A minibinder against a bacterial DUF4468 protein

The target is a bacterial DUF4468 domain-containing protein, possibly represented here by a single domain.

Target sequence: MTRKILPCTAVLFLFAACATPPPQGPMIDDTSFYLGRFDKVWEVTMKVLERKSLEVKDSSREKGEITTKFVNYSVGAKAHHELEKIAEKPELRLGLYTQVGYSVTIRLAAINEMSTQVKITADIEAYDTNVTKKWQPCKSKGVIERELLEKIRDSL

Starting design, a helical minibinder of 72 residues: QDALNKAINDILFEAQEQGNAAEQLQFIEALAEEGFFDSDDGSEEQVRRYKDKAERIWRRLQRERERRRRQQ

Predicted starting complex, target first:
Amino acid sequence: MTRKILPCTAVLFLFAACATPPPQGPMIDDTSFYLGRFDKVWEVTMKVLERKSLEVKDSSREKGEITTKFVNYSVGAKAHHELEKIAEKPELRLGLYTQVGYSVTIRLAAINEMSTQVKITADIEAYDTNVTKKWQPCKSKGVIERELLEKIRDSL
Amino acid sequence: QDALNKAINDILFEAQEQGNAAEQLQFIEALAEEGFFDSDDGSEEQVRRYKDKAERIWRRLQRERERRRRQQ
């Protein structure tokens, strides 16, 4: 009496052939891994956002995603200095930046039961009062992202 | 256990500062293979031993990365 049990073997082979691509190394300092359960890292992340007065706009624990409202972080004469601390100036000849603000998006993913990946994206903008009279997107230097990742680490 | 977790998170954060998320993942996988996530021994001596072992694993991974970089 012989019975072919092909479905389980075939499924196992198919899953073994679906290798994930090798992880790409980070091009920016926006990602960290923590020894901590997902729920703990989520709770810590929310507390860090609260302490930095970053109001949550949307969150989904199921997606592991938190977005914050845009905050107006610096105004007036100091805005240019504060912008350069956190971002590259836009390539806009004769731009005069008098306000700086940002929002963040935080993505959390469990790697296993005891470790969690956190990726932070800061969307930084500077208001040009001279040429465009509009908010201009700025390339982040990773300073905001790294500071948040550090505060999450310190709070674990 | 909290002291061990803190020491491991400090190593992970140093790797993040170098922009090496792939090395963080390799390190986590190596710790899992060595049973770090299954341990609940909280003695100060055992924490010290696991911390030293984690640092040796980290140094080994850094040496392997340096060799691969030179071969490219």
């Amino acid at each position: 009496m012989t019975r072919k049990i092909l479905p389980c073997t075939a499924v196992l082979f198919l899953f073994a052939a679906c290798a994930t691509p090798p992880p790409q190394g980070p091009m920016i300092d926006d990602t960290s891994f923590y020894l901590g359960r997902f729920d703990k890292v989520w709770e810590v992340t929310m507390k860090v956002l609260e302490r930095k007065s970053l109001e949550v706009k949307d969150s989904s624990r199921e997606k592991g995603e938190i977005t914050t409202k845009f905050v107006n972080y610096s105004v007036g004469a100091k805005a240019h200095h504060e912008l350069e601390k956190i971002a590259e100036k836009p390539e806009l000849r004769l731009g005069l930046y008098t306000q700086v603000g940002y929002s963040v998006t935080i993505r959390l993913a469990a790697i296993n039961e005891m470790s969690t990946q956190v990726k932070i994206t800061a969307d930084i903008e500077a208001y040009d009062t001279n040429v465009t009279k509009k908010w201009q997107p700025c390339k982040s230097k990773g300073v905001i992202e790294r500071e948040l990742l550090e505060k999450i680490r310190d709070s674990l | 256990q909290d002291a061990l977790n803190k020491a491991i998170n400090d190593i992970l954060f140093e790797a993040q500062e170098q922009g090496n998320a792939a090395e963080q993942l390799q390190f986590i996988e190596a710790l899992a293979e060595e049973g770090f996530f299954d341990s609940d021994d909280g003695s100060e001596e055992q924490v010290r031993r696991y911390k030293d072992k984690a640092e040796r694993i980290w140094r080994r991974l850094q040496r392997e990365r340096e060799r691969r970089r030179r071969q490219q």

The site on the target includes a strand running from Thr31 to Leu35, the loop before it, a segment around Met114, and a helix bearing Arg146 to Arg153. All structures and outcomes that follow are model predictions, and none has been tested by experiment. Each trial makes a few edits to the best design so far, called the template. The first template is the starting design, which cannot be placed reliably on the target.

The first trial changes the binder's leucine 12 to glutamate, phenylalanine 13 to isoleucine and alanine 21 to isoleucine, and the variant ranks lower. The edits put a charge on the first helix, remove an aromatic ring beside it and add bulk to the second helix. Neither design has a dependable pose, so contacts cannot explain the loss.

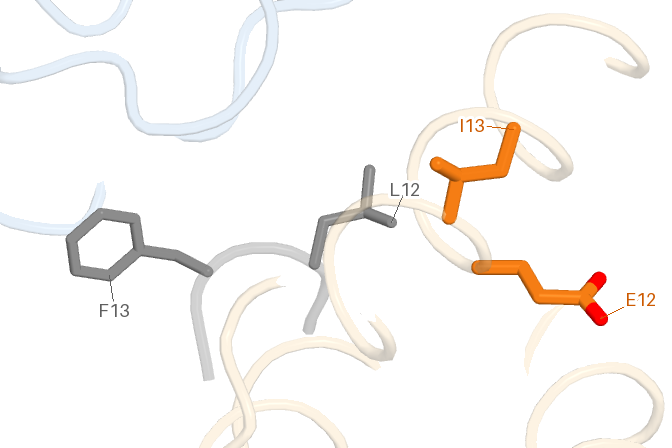
Phenylalanine 13 to isoleucine and leucine 12 to glutamate are overlaid, old side chains gray and new ones orange, with no target residue (blue elsewhere) near enough to draw. Only one of the repeated predictions is pictured each time, with dashes for its possible hydrogen bonds; the text counts only contacts that most of the models share.

Changing leucine 12 to tyrosine, phenylalanine 13 to methionine and phenylalanine 37 to asparagine also lowers predicted affinity. A ring moves one place along the first helix, and a loop residue becomes polar. The placement remains too uncertain to interpret, and the starting design stays the template.

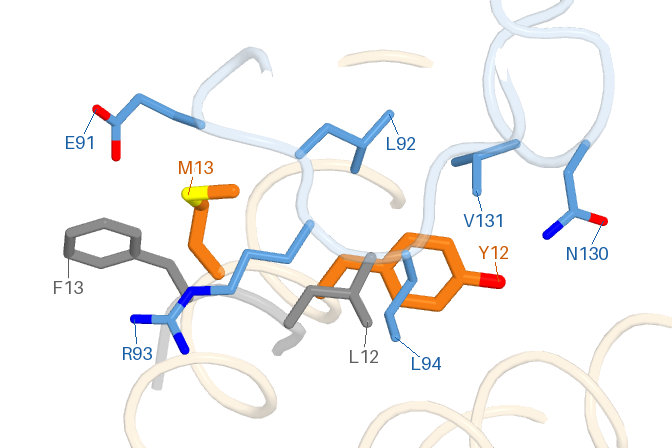
Phenylalanine 13 to methionine and leucine 12 to tyrosine are overlaid near target residues Glu91 to Leu94, Asn130 and Val131.

With phenylalanine 13 to tryptophan and asparagine 20 to glycine, the design is predicted to bind far more tightly. A defined pose appears, in which Trp13 lies against Arg146, Leu149, Glu150 and Arg153 of the target helix. Its broad indole ring plausibly suits a surface made of leucine and the carbon stems of charged side chains. Gly20 only grazes target Asp29, though it may ease the turn between the binder's helices. The two effects cannot be separated, and both edits enter the template.

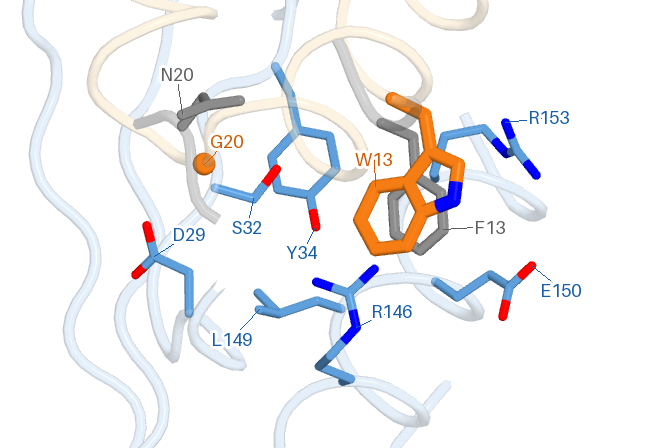
Phenylalanine 13 to tryptophan and asparagine 20 to glycine appear with target Asp29, Arg146, Leu149, Glu150 and Arg153.

The next trial takes asparagine 9 to aspartate, glutamate 17 to aspartate and alanine 21 to arginine, and ranks far lower. In the template, Asn9 hydrogen-bonds to the backbone of target Leu35, Glu17 lies near the like-charged target Glu150, and Ala21 nestles against target Thr31 and Phe33. The variant has no reliable pose. Arginine may be too large for alanine's place, and aspartate lacks asparagine's side-chain hydrogen-bond donor.

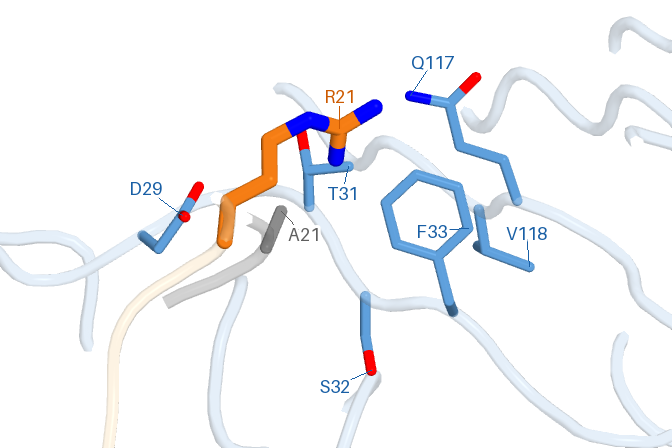
Alanine 21 to arginine is laid onto the template's pose beside target Asp29, Thr31 and Phe33.

Isoleucine 8 to leucine, tryptophan 13 to phenylalanine and alanine 21 to glycine give a design predicted to bind much more weakly. Leu8 keeps the contact with target Leu35, but Phe13 reaches only Glu150 and Arg153 on the target helix, and Gly21 merely brushes target Phe33. The binder shifts, and its Asn5 leaves Leu35. The two smaller side chains probably cover too little surface.

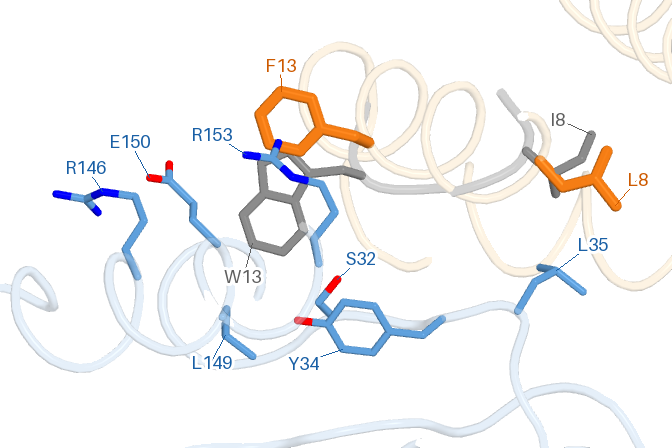
Tryptophan 13 to phenylalanine and isoleucine 8 to leucine appear with target Leu35, Arg146, Leu149, Glu150 and Arg153.

The pairing of glutamate 17 to phenylalanine with isoleucine 28 to lysine is far inferior by the score. Although it removes a negative charge near target Glu150, the pose becomes uncertain. The template's Ile28, on the second helix, rests against target Phe33 and Ile111, a nonpolar patch where lysine's charge is likely to be costly.

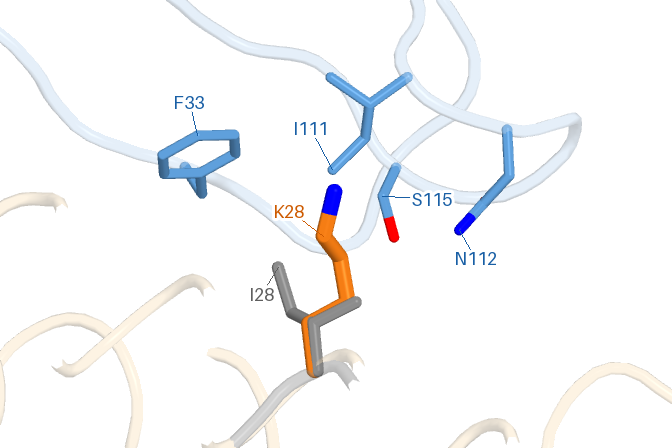
Isoleucine 28 to lysine is laid onto the template's pose near target Phe33, Ile111, Asn112 and Ser115.

A trial of isoleucine 8 to valine, glutamine 16 to arginine and arginine 69 to phenylalanine ranks higher. On the first helix, Arg16 keeps glutamine's hydrogen bond to the backbone of target Thr31 and adds a backbone hydrogen bond and a salt bridge to target Asp29. These may outweigh trading a hydrogen bond to target Arg146 for a close approach of like charges. Val8 still meets target Leu35, now joined by the binder's Phe36, while position 69 makes no lasting contact before or after. No edit is isolated, and all three are carried forward.

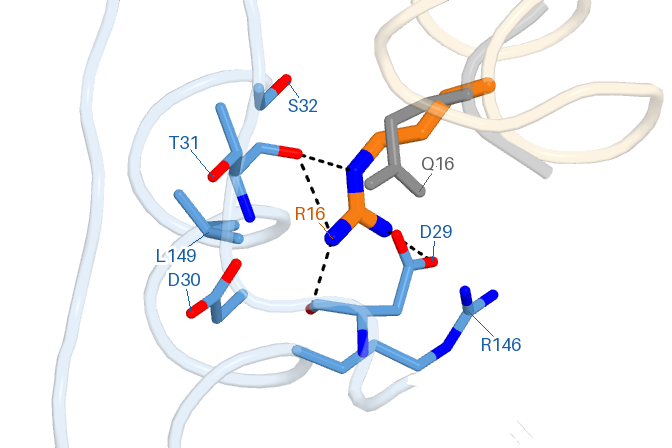
Glutamine 16 to arginine appears with target Asp29, Thr31, Ser32 and Arg146.

After asparagine 9 to tyrosine, arginine 16 to tyrosine and phenylalanine 37 to tryptophan, predicted affinity is far lower. Rings replace two side chains that hydrogen-bond to the target backbone, and a larger ring replaces the one lying on target Leu35 and Met114. Crowding is a reasonable guess, but the variant has no trustworthy pose in which to check it.

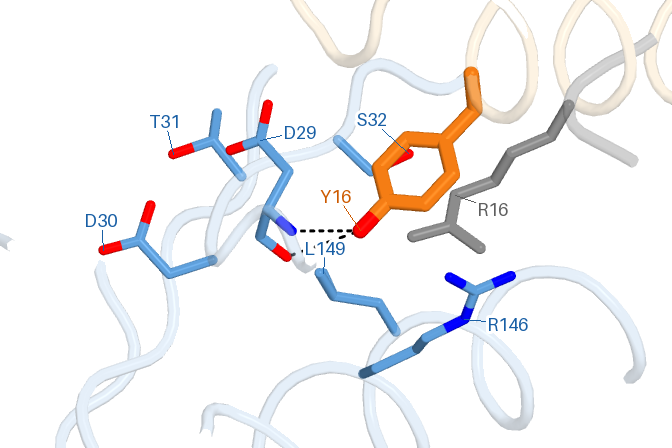
Arginine 16 to tyrosine appears with target Asp29, Thr31, Ser32 and Arg146.

Changing glutamate 17 to asparagine, leucine 25 to valine and isoleucine 28 to proline yields a design predicted to bind much worse. In this template Glu17 forms a salt bridge with target Arg146, which neutral asparagine cannot keep. Val25 and Pro28 still touch target Phe33, but the binder moves, losing the Arg16 salt bridge and the packing of Ala21. Proline may distort the second helix.

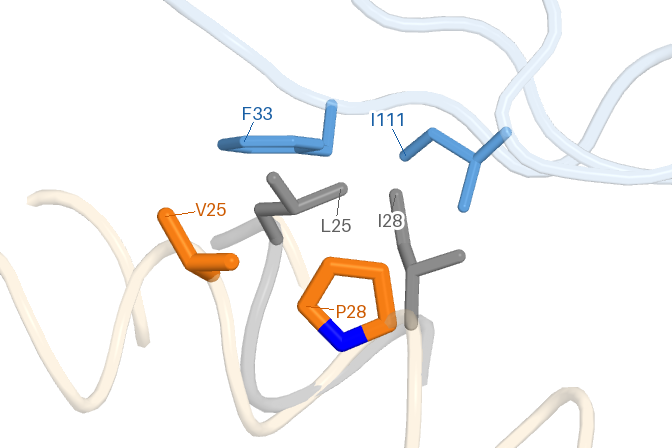
Isoleucine 28 to proline and leucine 25 to valine are overlaid near target Phe33 and Ile111.

Glycine 20 to asparagine, combined with phenylalanine 37 to asparagine, ranks far lower. Asn37 gives up the ring's contacts with target Leu35 and Met114, presumably because a short polar amide is a poor partner for them. The pose changes, leaving Asn20 skimming target Pro23 and Gln24 instead of Asp29, and the binder's Arg16 loses its salt bridge.

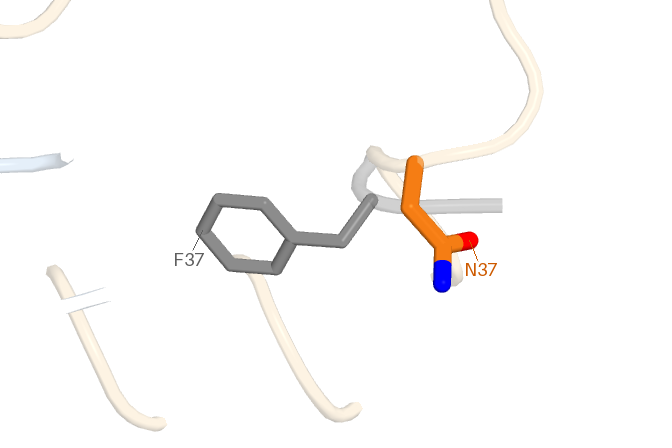
Phenylalanine 37 to asparagine is shown as an overlay, with no target residue near enough to draw.

With leucine 31 to methionine, tyrosine 50 to arginine and lysine 51 to leucine, the design is predicted to bind better. These positions, on the second and third helices, have no persistent target contact beforehand. Afterward Arg50 just reaches target Met114, and the binder's Phe37 gains a contact with target Asn112. Such small changes do not clearly explain the gain, which may be indirect. All three edits join the template.

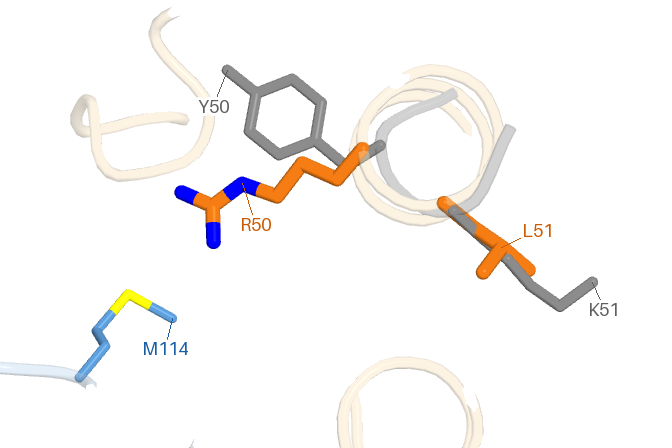
Tyrosine 50 to arginine and lysine 51 to leucine are overlaid near target Met114.

Leucine 25 to threonine, isoleucine 28 to threonine and arginine 50 to leucine make the design far inferior by the score. Thr25 scarcely reaches target Phe33, and Thr28 and Leu50 hold no steady contact. As the binder shifts, its Ala21 leaves Phe33 and its Phe37 leaves target Leu35. Threonine seems too small and polar to cover the target's aromatic ring, and it is also a weak helix former.

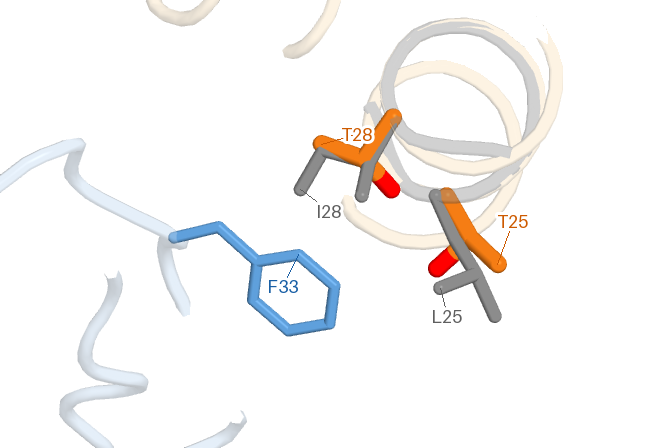
Isoleucine 28 to threonine and leucine 25 to threonine are overlaid beside target Phe33.

The trial of valine 8 to leucine, tryptophan 13 to tyrosine and glutamine 24 to tryptophan ranks much lower. No dependable pose remains. The template's Gln24, on the second helix, hydrogen-bonds to target Ser32 and the backbone of Phe33, an arrangement that a bulky indole is unlikely to reproduce. Tyrosine also offers the target helix less surface than tryptophan, while leucine adds bulk beside target Leu35.

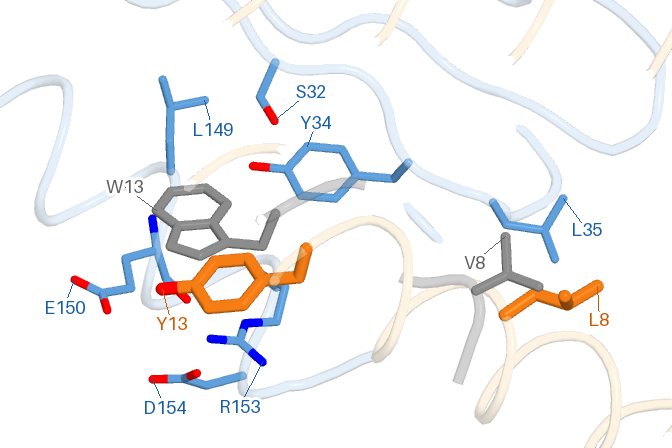
Tryptophan 13 to tyrosine and valine 8 to leucine are laid onto the template's pose near target Leu35, Leu149, Glu150 and Arg153.

For asparagine 9 to serine, alanine 21 to tyrosine and glutamine 72 to methionine, predicted affinity is far lower. Ser9 loses the hydrogen bond and packing with target Leu35, probably because it is too short, and the binder's Asp10 loses its salt bridge to target Arg153. Tyr21 still lies on target Thr31 and Phe33, but its backbone no longer bonds to Asp29. The binder's terminal residue 72 stays out of steady contact.

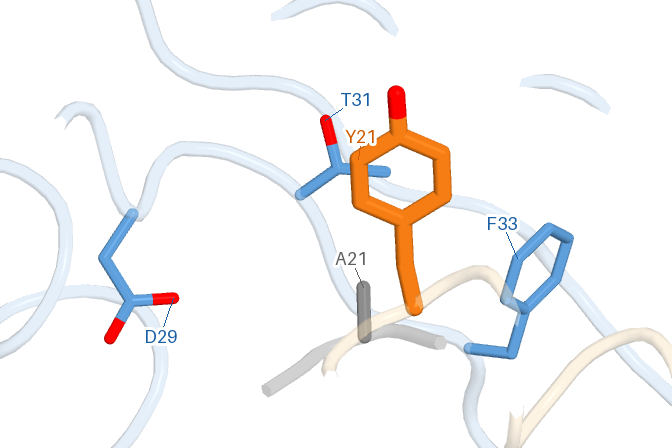
Alanine 21 to tyrosine appears with target Asp29, Thr31 and Phe33.

Aspartate 2 to glutamate, arginine 16 to glycine and alanine 21 to proline leave predicted affinity about the same. Gly16 forfeits all of arginine's polar contacts. Pro21 keeps the packing on target Thr31 and Phe33 but, lacking a backbone NH, loses the hydrogen bond to Asp29. Position 2 remains outside the interface. In the shifted pose, Trp13 gains a contact with target Ile28, which may compensate, as may proline's good fit at the start of a helix. The template is retained.

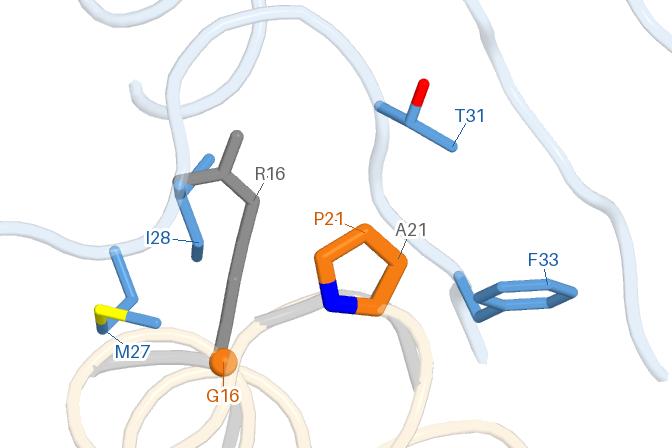
Arginine 16 to glycine and alanine 21 to proline are overlaid near target Met27, Ile28, Thr31 and Phe33.

With asparagine 9 to aspartate and glutamine 24 to serine, the design is predicted to bind far more weakly. Asp9 keeps both the packing and a backbone hydrogen bond with target Leu35. Ser24 still touches target Phe33 but loses glutamine's hydrogen bonds to the strand. The binder shifts, and its Asp10 salt bridge breaks. Serine's short reach and the new charge beside Asp10 could each contribute.

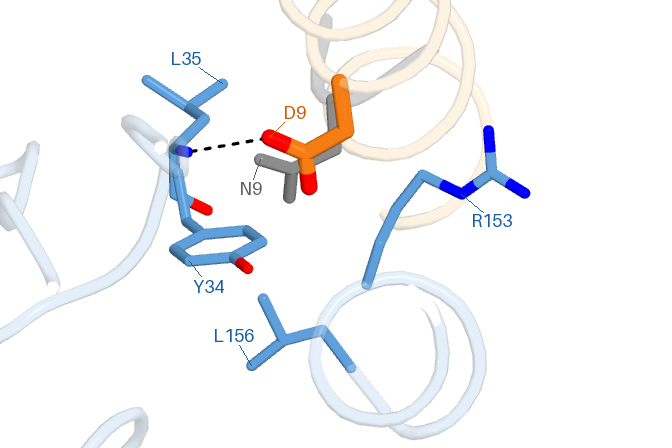
Asparagine 9 to aspartate appears with target Tyr34, Leu35, Arg153 and Leu156.

The combination of leucine 25 to methionine, phenylalanine 37 to leucine and glutamine 72 to asparagine ranks lower. Met25 keeps target Phe33 and also reaches Ile111, while position 72 remains unengaged. Leu37, however, only skims target Leu35, Asn112 and Met114, where phenylalanine sits closely, suggesting that nonpolar character alone is not enough there.

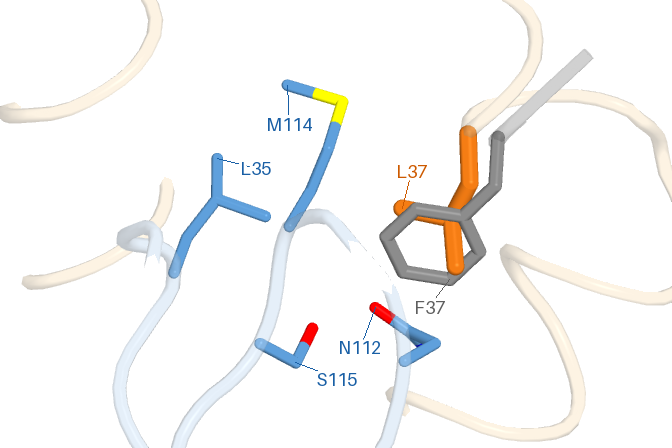
Phenylalanine 37 to leucine appears with target Leu35, Asn112, Met114 and Ser115.

Phenylalanine 36 to methionine and phenylalanine 37 to isoleucine give a design predicted to bind far worse. Met36 no longer holds target Leu35, and Ile37 keeps target Leu35 and Asn112 but misses Met114. The two flat rings in this loop apparently span the patch better than aliphatic side chains do.

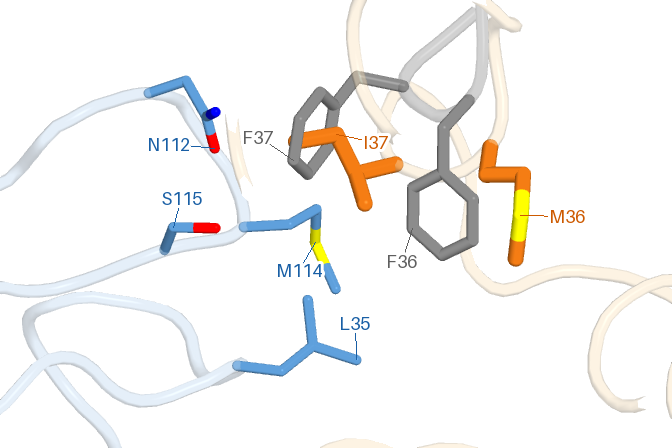
Phenylalanine 37 to isoleucine and phenylalanine 36 to methionine appear with target Leu35, Asn112, Met114 and Ser115.

The best design is therefore the template from the eleventh trial, which differs from the start by Val8, Trp13, Arg16, Gly20, Met31, Arg50, Leu51 and Phe69. It ranks far higher than the starting design, and its interface is predicted with confidence.

Final sequence: QDALNKAVNDILWEAREQGGAAEQLQFIEAMAEEGFFDSDDGSEEQVRRRLDKAERIWRRLQRERERRFRQQ

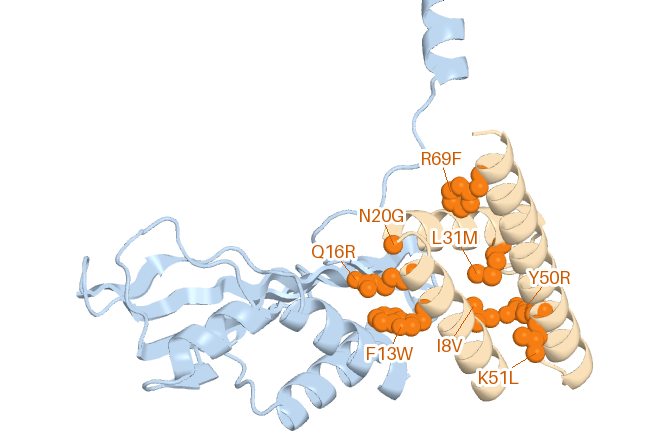
The whole final complex has the target in pale blue, the binder in pale orange and the side chains that differ from the start as orange spheres.

The predictions favor a binder that hydrogen-bonds along the target strand and covers the nonpolar surface around it, although grouped edits make each position's role an inference. On the first helix, they favor tryptophan at 13 against the target helix, flanked by Asp10 and Glu17, which pair with target Arg153 and Arg146. The amides of the binder's Asn9 and Gln24 suit the strand's backbone. Arginine at 16 complements target Asp29, but is dispensable in at least one combination.

Around target Phe33, the predictions favor a compact residue at 21, alanine or possibly proline, preceded by glycine and supported by sizeable aliphatic side chains at 25 and 28. Target Leu35 is covered by binder positions 5, 8, 9 and 12 and by phenylalanines at 36 and 37, the latter extending to target Asn112 and Met114. The predictions disfavor smaller side chains at 13, glycine or bulky residues at 21, replacing the amides at 9 and 24, polar residues at 25 or 28, proline at 28, and giving up the loop's phenylalanines.